The target is antibiotic biosynthesis monooxygenase from a Porticoccaceae bacterium.

Target sequence: MSDAVHWTLEVSVNDGQLSTFKDLLNEMVSSTRSEYDTLIYEWYFNEDESICIINERYRDSRAAMMHLQAFGSFAERFMAAVTPTSFIVLGNPSTEVRDGLSGLNPRYLKLESGFSR

Starting binder sequence: NLEVFVFFFRSLAAKNNSSSLKKEMLKDFLKAVFKEAEKVKDEKTLKKVEKEIEKEEKKYLKELKDDEKARKLIEKFTKAMKRLIRFFHDENQ

Every structure and binding outcome here is a computational prediction, and none comes from an experiment.

Q: The binder's E91, on helix 4, forms a salt bridge with target R62. Should E91K be considered a gain-of-binding edit?

A: No, it is predicted to lose binding, and the starting design remains the incumbent. The variant cannot be placed reliably on the target, probably because lysine puts a positive charge beside an arginine.

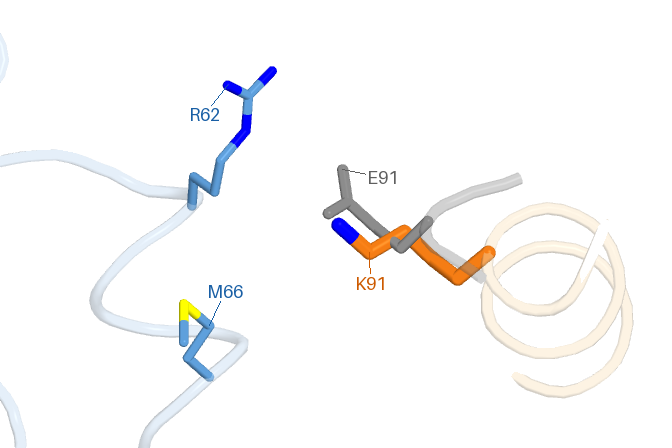
E91K, with the old side chain in gray, the new one in orange, and target R62 and M66 in blue. These views use one predicted model apiece and draw its polar contacts as dashes; the discussion ignores those that don't recur across predictions.

Q: On the same binder helix, F88 rests against target M65 and Q69. Is F88Y an upgrade or a downgrade?

A: A predicted upgrade, and it becomes the incumbent. Tyrosine keeps those contacts, adds target M66 and hydrogen-bonds to the backbone of M65. The likely benefit is a hydroxyl that anchors the ring without sacrificing its packing.

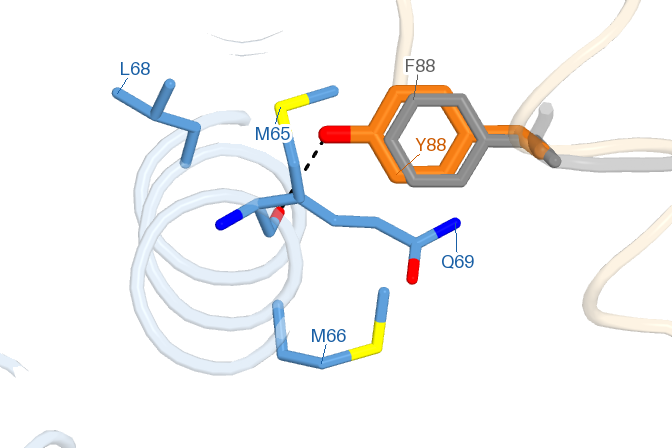
F88Y beside target M65, M66, L68 and Q69.

Q: The binder's F9, on helix 1, lies against target S102 and G103. How should F9L rank against the incumbent?

A: Below it in predicted binding. Leucine only grazes target S102, although binder F7 picks up target M79 and binder R83 picks up target E96. A broad ring may cover this serine-glycine stretch better than a shorter, branched side chain.

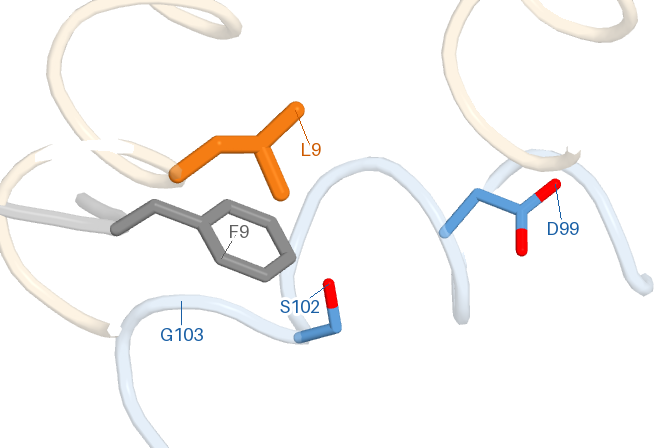
F9L with target D99, S102 and G103.

Q: Binder F87, on helix 4, nestles against target M65, M66 and E96. Does the F87M variant hold on as well as the incumbent?

A: No, it is predicted to hold on far less well. No dependable binding arrangement emerges, which suggests that a flexible methionine, though hydrophobic, cannot replace a rigid ring on this patch.

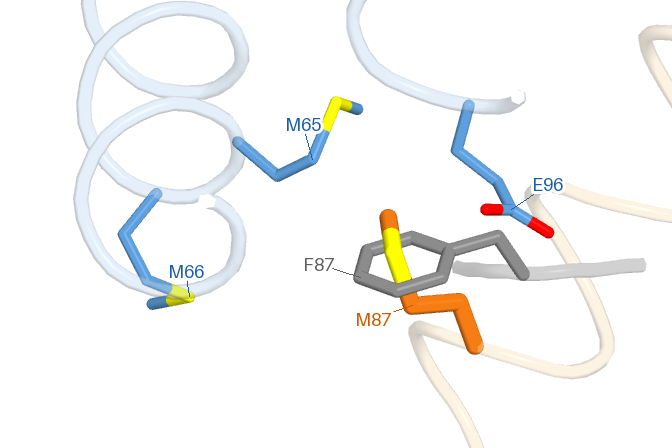
F87M with target M65, M66 and E96.

Q: Binder V4, on helix 1, touches target F71, G72 and A75. On helix 4, L84 meets target D99 and G100, while Y88 engages target M65, M66 and Q69. What do V4I, L84R and Y88W together do to binding?

A: They severely impair predicted binding, leaving the binder's placement uncertain. Each side chain grows and the tyrosine hydroxyl disappears, so crowding and a lost hydrogen bond are both plausible. This round cannot assign blame to any one edit.

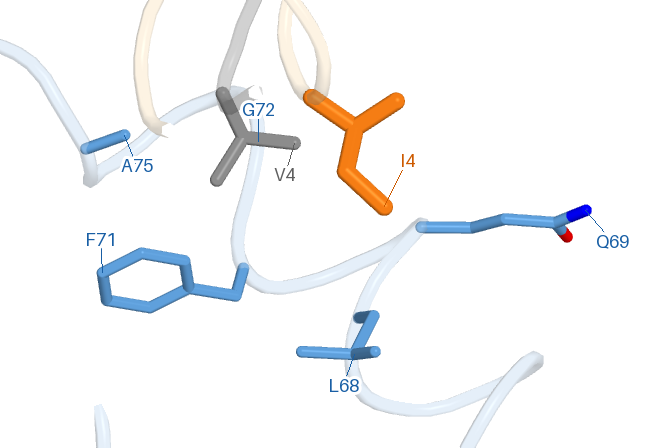
V4I with target L68, Q69, F71, G72 and A75.

Q: Binder F9 covers target S102 and G103, and its helix 1 neighbor L12 also touches G103. Binder E91 pairs with target R62 and leans on M66. Is combining F9M, L12Y and E91D an improvement or a regression?

A: A large predicted regression. M9 keeps the old contacts, Y12 adds target N105, and D91 retains the salt bridge but leaves M66. Elsewhere, binder N1 loses target G72, binder F87 loses target M66, and binder L84 gains target E96. Poorer coverage of M66 may contribute, but the edits cannot be separated.

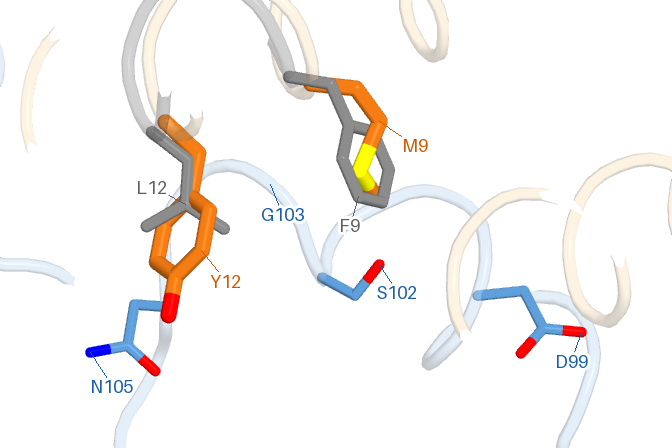
F9M and L12Y with target D99, S102, G103 and N105.

Q: F9H puts a different ring where binder F9 meets target S102 and G103. Should it count as a gain of binding?

A: No, modelled binding falls. Histidine reaches the same residues, and binder L84 trades target G100 for E96, while binder F5 loses target L68. As with leucine, a smaller side chain may seat the helix less well, and histidine is also more polar.

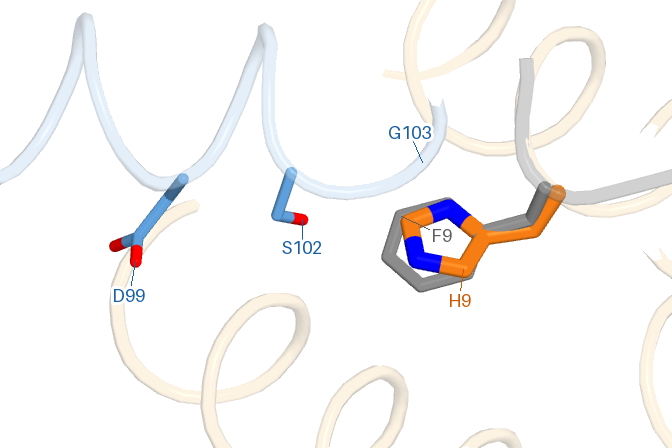
F9H beside target D99, S102 and G103.

Q: Along binder helix 1, F7 touches target E76, F9 touches target S102 and G103, and L12 touches G103. Is the combination of F7E, F9W and L12M an upgrade or a downgrade?

A: A steep predicted downgrade, with no trustworthy fit to the target. The new glutamate could repel target E76, or tryptophan could be too bulky, but neither effect is isolated here.

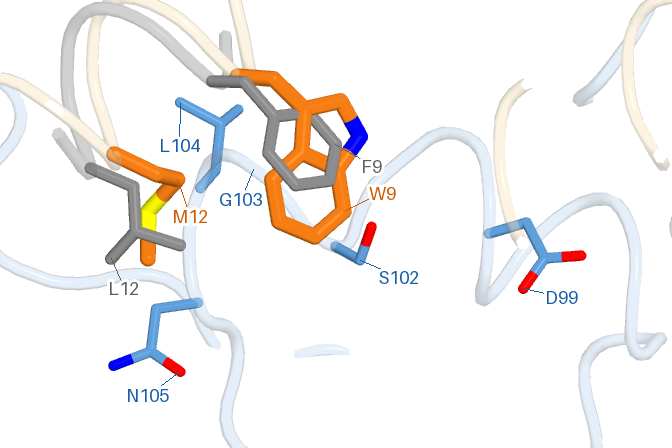
F9W and L12M, overlaid on the incumbent's pose, with target D99, S102, G103, L104 and N105.

Q: Binder N1, in the loop before helix 1, touches target G72. Within that helix, F5 meets target L68 and G100, and F8 sits among target F71, M79, G103 and L104. Where does a variant with N1Q, F5N and F8W rank?

A: Below the incumbent in computed binding. Q1 finds no lasting partner, N5 only skims target L68 and G100, and W8 just brushes target G100 and G103. Binder F7 gains target M79, while binder V4 loses target A75. Reduced hydrophobic packing is the likely collective cost.

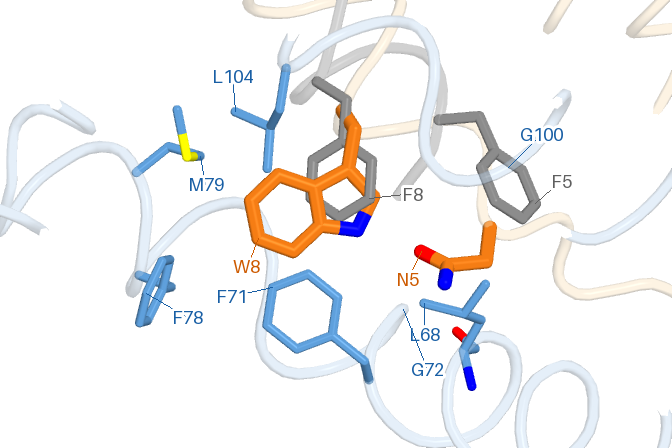
F8W and F5N with target L68, F71, G72, F78, M79, G100 and L104.

Q: Binder R83, on helix 4, lies against target T95 and forms a salt bridge with D99. With R83E, does the binder still hold on as well?

A: No, its predicted grip is much weaker, and its position on the target is unresolved. Placing glutamate opposite aspartate probably turns attraction into repulsion.

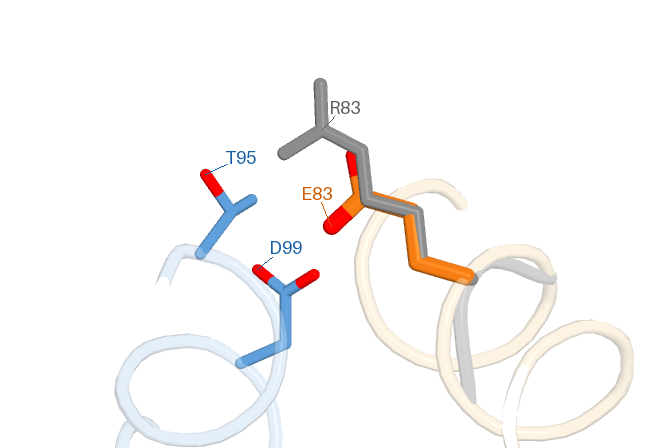
R83E, overlaid on the incumbent's pose, with target T95 and D99.

Q: Binder S11, on helix 1, grazes target M79. On helix 4, A80 touches target D99, and E91 engages target R62 and M66. What do S11R, A80L and E91D do to binding?

A: They sharply impair it in the prediction, and no reliable complex forms. Extra bulk at positions 11 and 80 could crowd the interface, while aspartate has less reach than glutamate. Their individual shares are unknown.

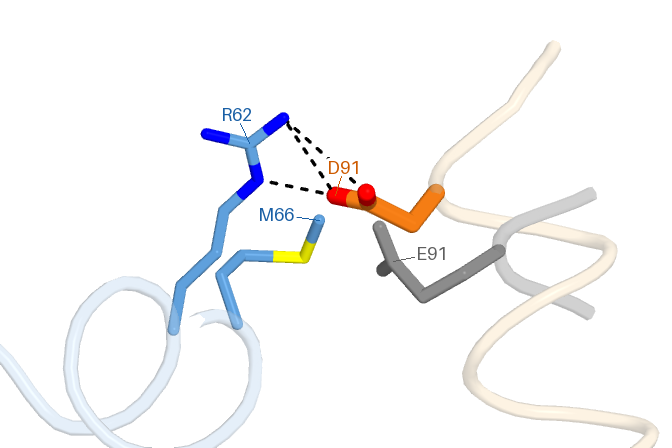
E91D with target R62 and M66.

Q: R83K keeps the positive charge that the binder presents to target T95 and D99. Is it an improvement or a regression?

A: A predicted regression. Lysine preserves the salt bridge but loses T95, and binder L84 no longer touches target D99. Charge alone seems insufficient, with arginine's longer reach and flat tip probably supplying useful packing.

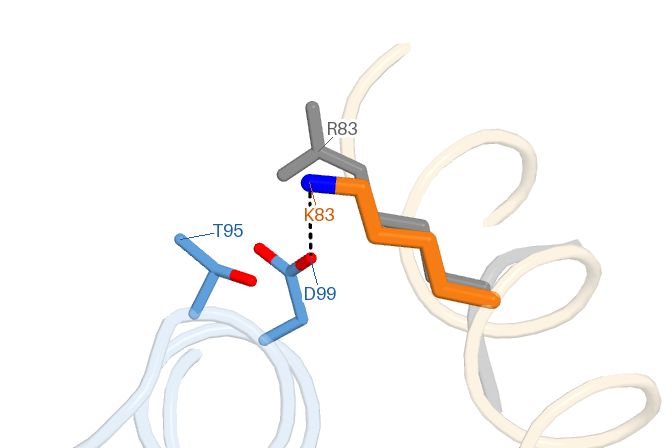
R83K with target T95 and D99.

Q: The binder's small A80 sits against target D99. Should A80E be considered a gain-of-binding edit?

A: No, it brings a large loss of predicted binding. The variant has no convincing docked position, plausibly because a larger, negative side chain is pressed toward an aspartate.

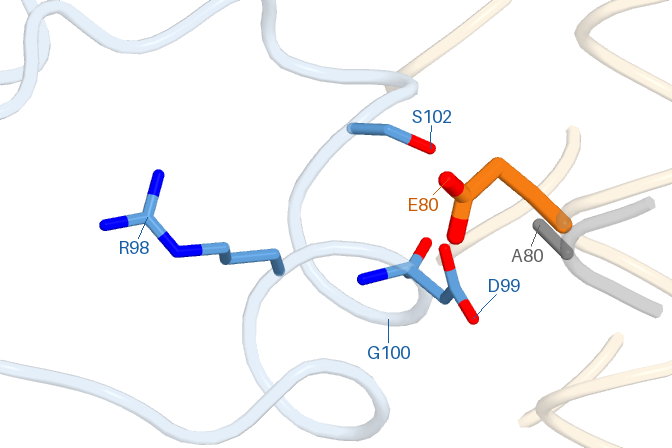
A80E, overlaid on the incumbent's pose, with target R98, D99, G100 and S102.

Q: A80Y instead replaces that alanine beside target D99 with an uncharged ring. Upgrade or downgrade?

A: A major predicted downgrade. Tyrosine touches target D99 and S102, and binder L84 gains target E96, so the contacts do not explain the drop. Taken with A80E, it suggests that this position tolerates little bulk.

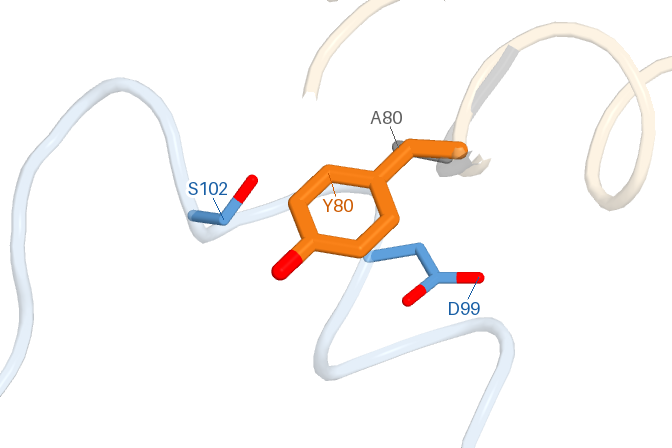
A80Y with target D99 and S102.

Q: Binder V4 rests against target F71, G72 and A75. How should V4T rank against the incumbent?

A: Above it in predicted binding, so V4T joins F88Y in the incumbent. Threonine hydrogen-bonds to the backbone of target L68 and G72 and fits against L68 and F71. Binder E3 also gains contact with G72. Threonine probably benefits from keeping valine's branched shape while offering a hydroxyl to the target's backbone.

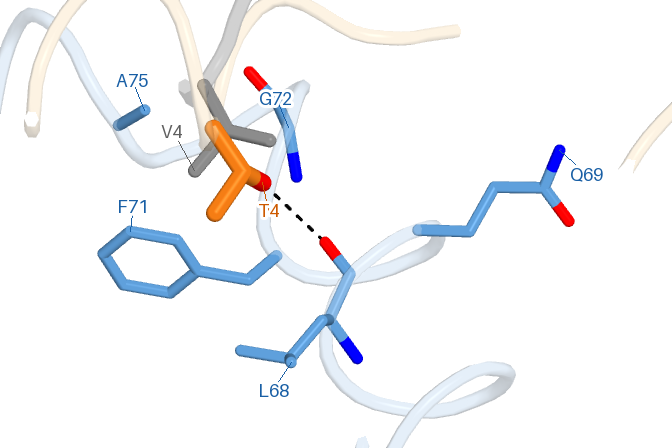
V4T with target L68, Q69, F71, G72 and A75.

Q: Binder F7 now touches target A75 and E76, binder L12 touches target G103, and F77, on binder helix 4, has no consistent partner. With F7V, L12G and F77Y, does the binder hold on as well as before?

A: Yes, and it is predicted to hold even better, so all three edits enter the incumbent. V7 keeps the old contacts and adds target M79, G12 forms a backbone-to-backbone hydrogen bond with target G103, and Y77 brushes target S102 and G103. Binder R10 gains a salt bridge with target E76. Meanwhile, binder F8 loses target M79 and G103, and binder R83 loses its packing against target D99 but keeps the salt bridge. Smaller side chains may let helix 1 settle closer, though no single edit can take the credit.

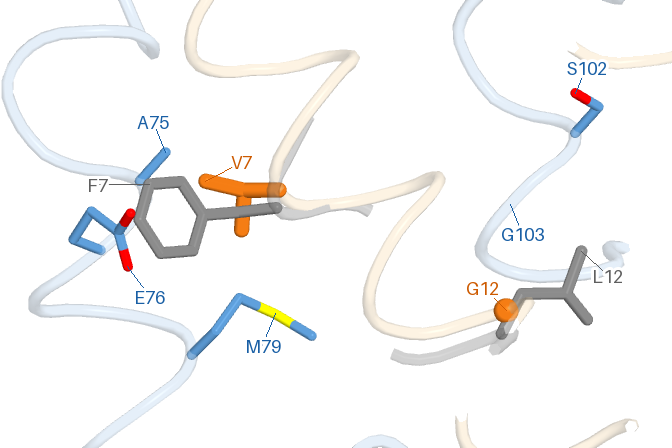
F7V and L12G with target A75, E76, M79, S102 and G103.

Q: Binder A14, on helix 1, makes no sustained contact with the target. What does A14R do to binding?

A: It leaves predicted binding about the same, and the incumbent keeps alanine. Arginine finds no stable partner either, so this position probably lies outside the interface.

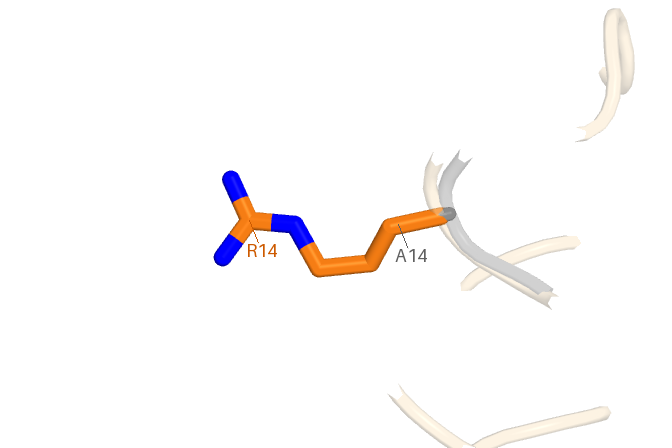
A14R, with no target residue close enough to draw.

The best design carries V4T, F7V, L12G, F77Y and F88Y. It ranks far above the start in predicted binding, and its interface is modelled with confidence.

Final binder sequence: NLETFVVFFRSGAAKNNSSSLKKEMLKDFLKAVFKEAEKVKDEKTLKKVEKEIEKEEKKYLKELKDDEKARKLIEKYTKAMKRLIRFYHDENQ

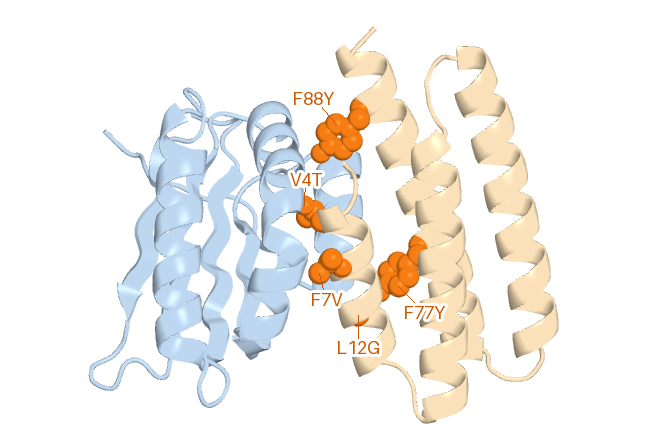
The final complex, with the target in pale blue, the binder in pale orange and side chains that differ from the start as orange spheres.

The predictions favor a binder that combines hydrophobic packing with hydrogen bonds to the target's backbone. On helix 1, that means threonine at position 4 for target L68 and G72, and phenylalanines at 5, 8 and 9 for the surface formed by target L68, F71 and G100 through L104. The small V7 and G12 are favored as a set with Y77, in an arrangement where binder R10 pairs with target E76.

On helix 4, they favor aromatic F87 and Y88 over target M65 and M66, with the tyrosine bonding to backbone. Near target D99, the preferred design has a small A80, a hydrophobic L84 and arginine rather than lysine at 83, while binder E91 complements target R62. The changes to avoid, on these predictions, are reversing the charge at 83 or 91, enlarging A80, and trading the phenylalanines at 9 or 87 for smaller or more flexible side chains.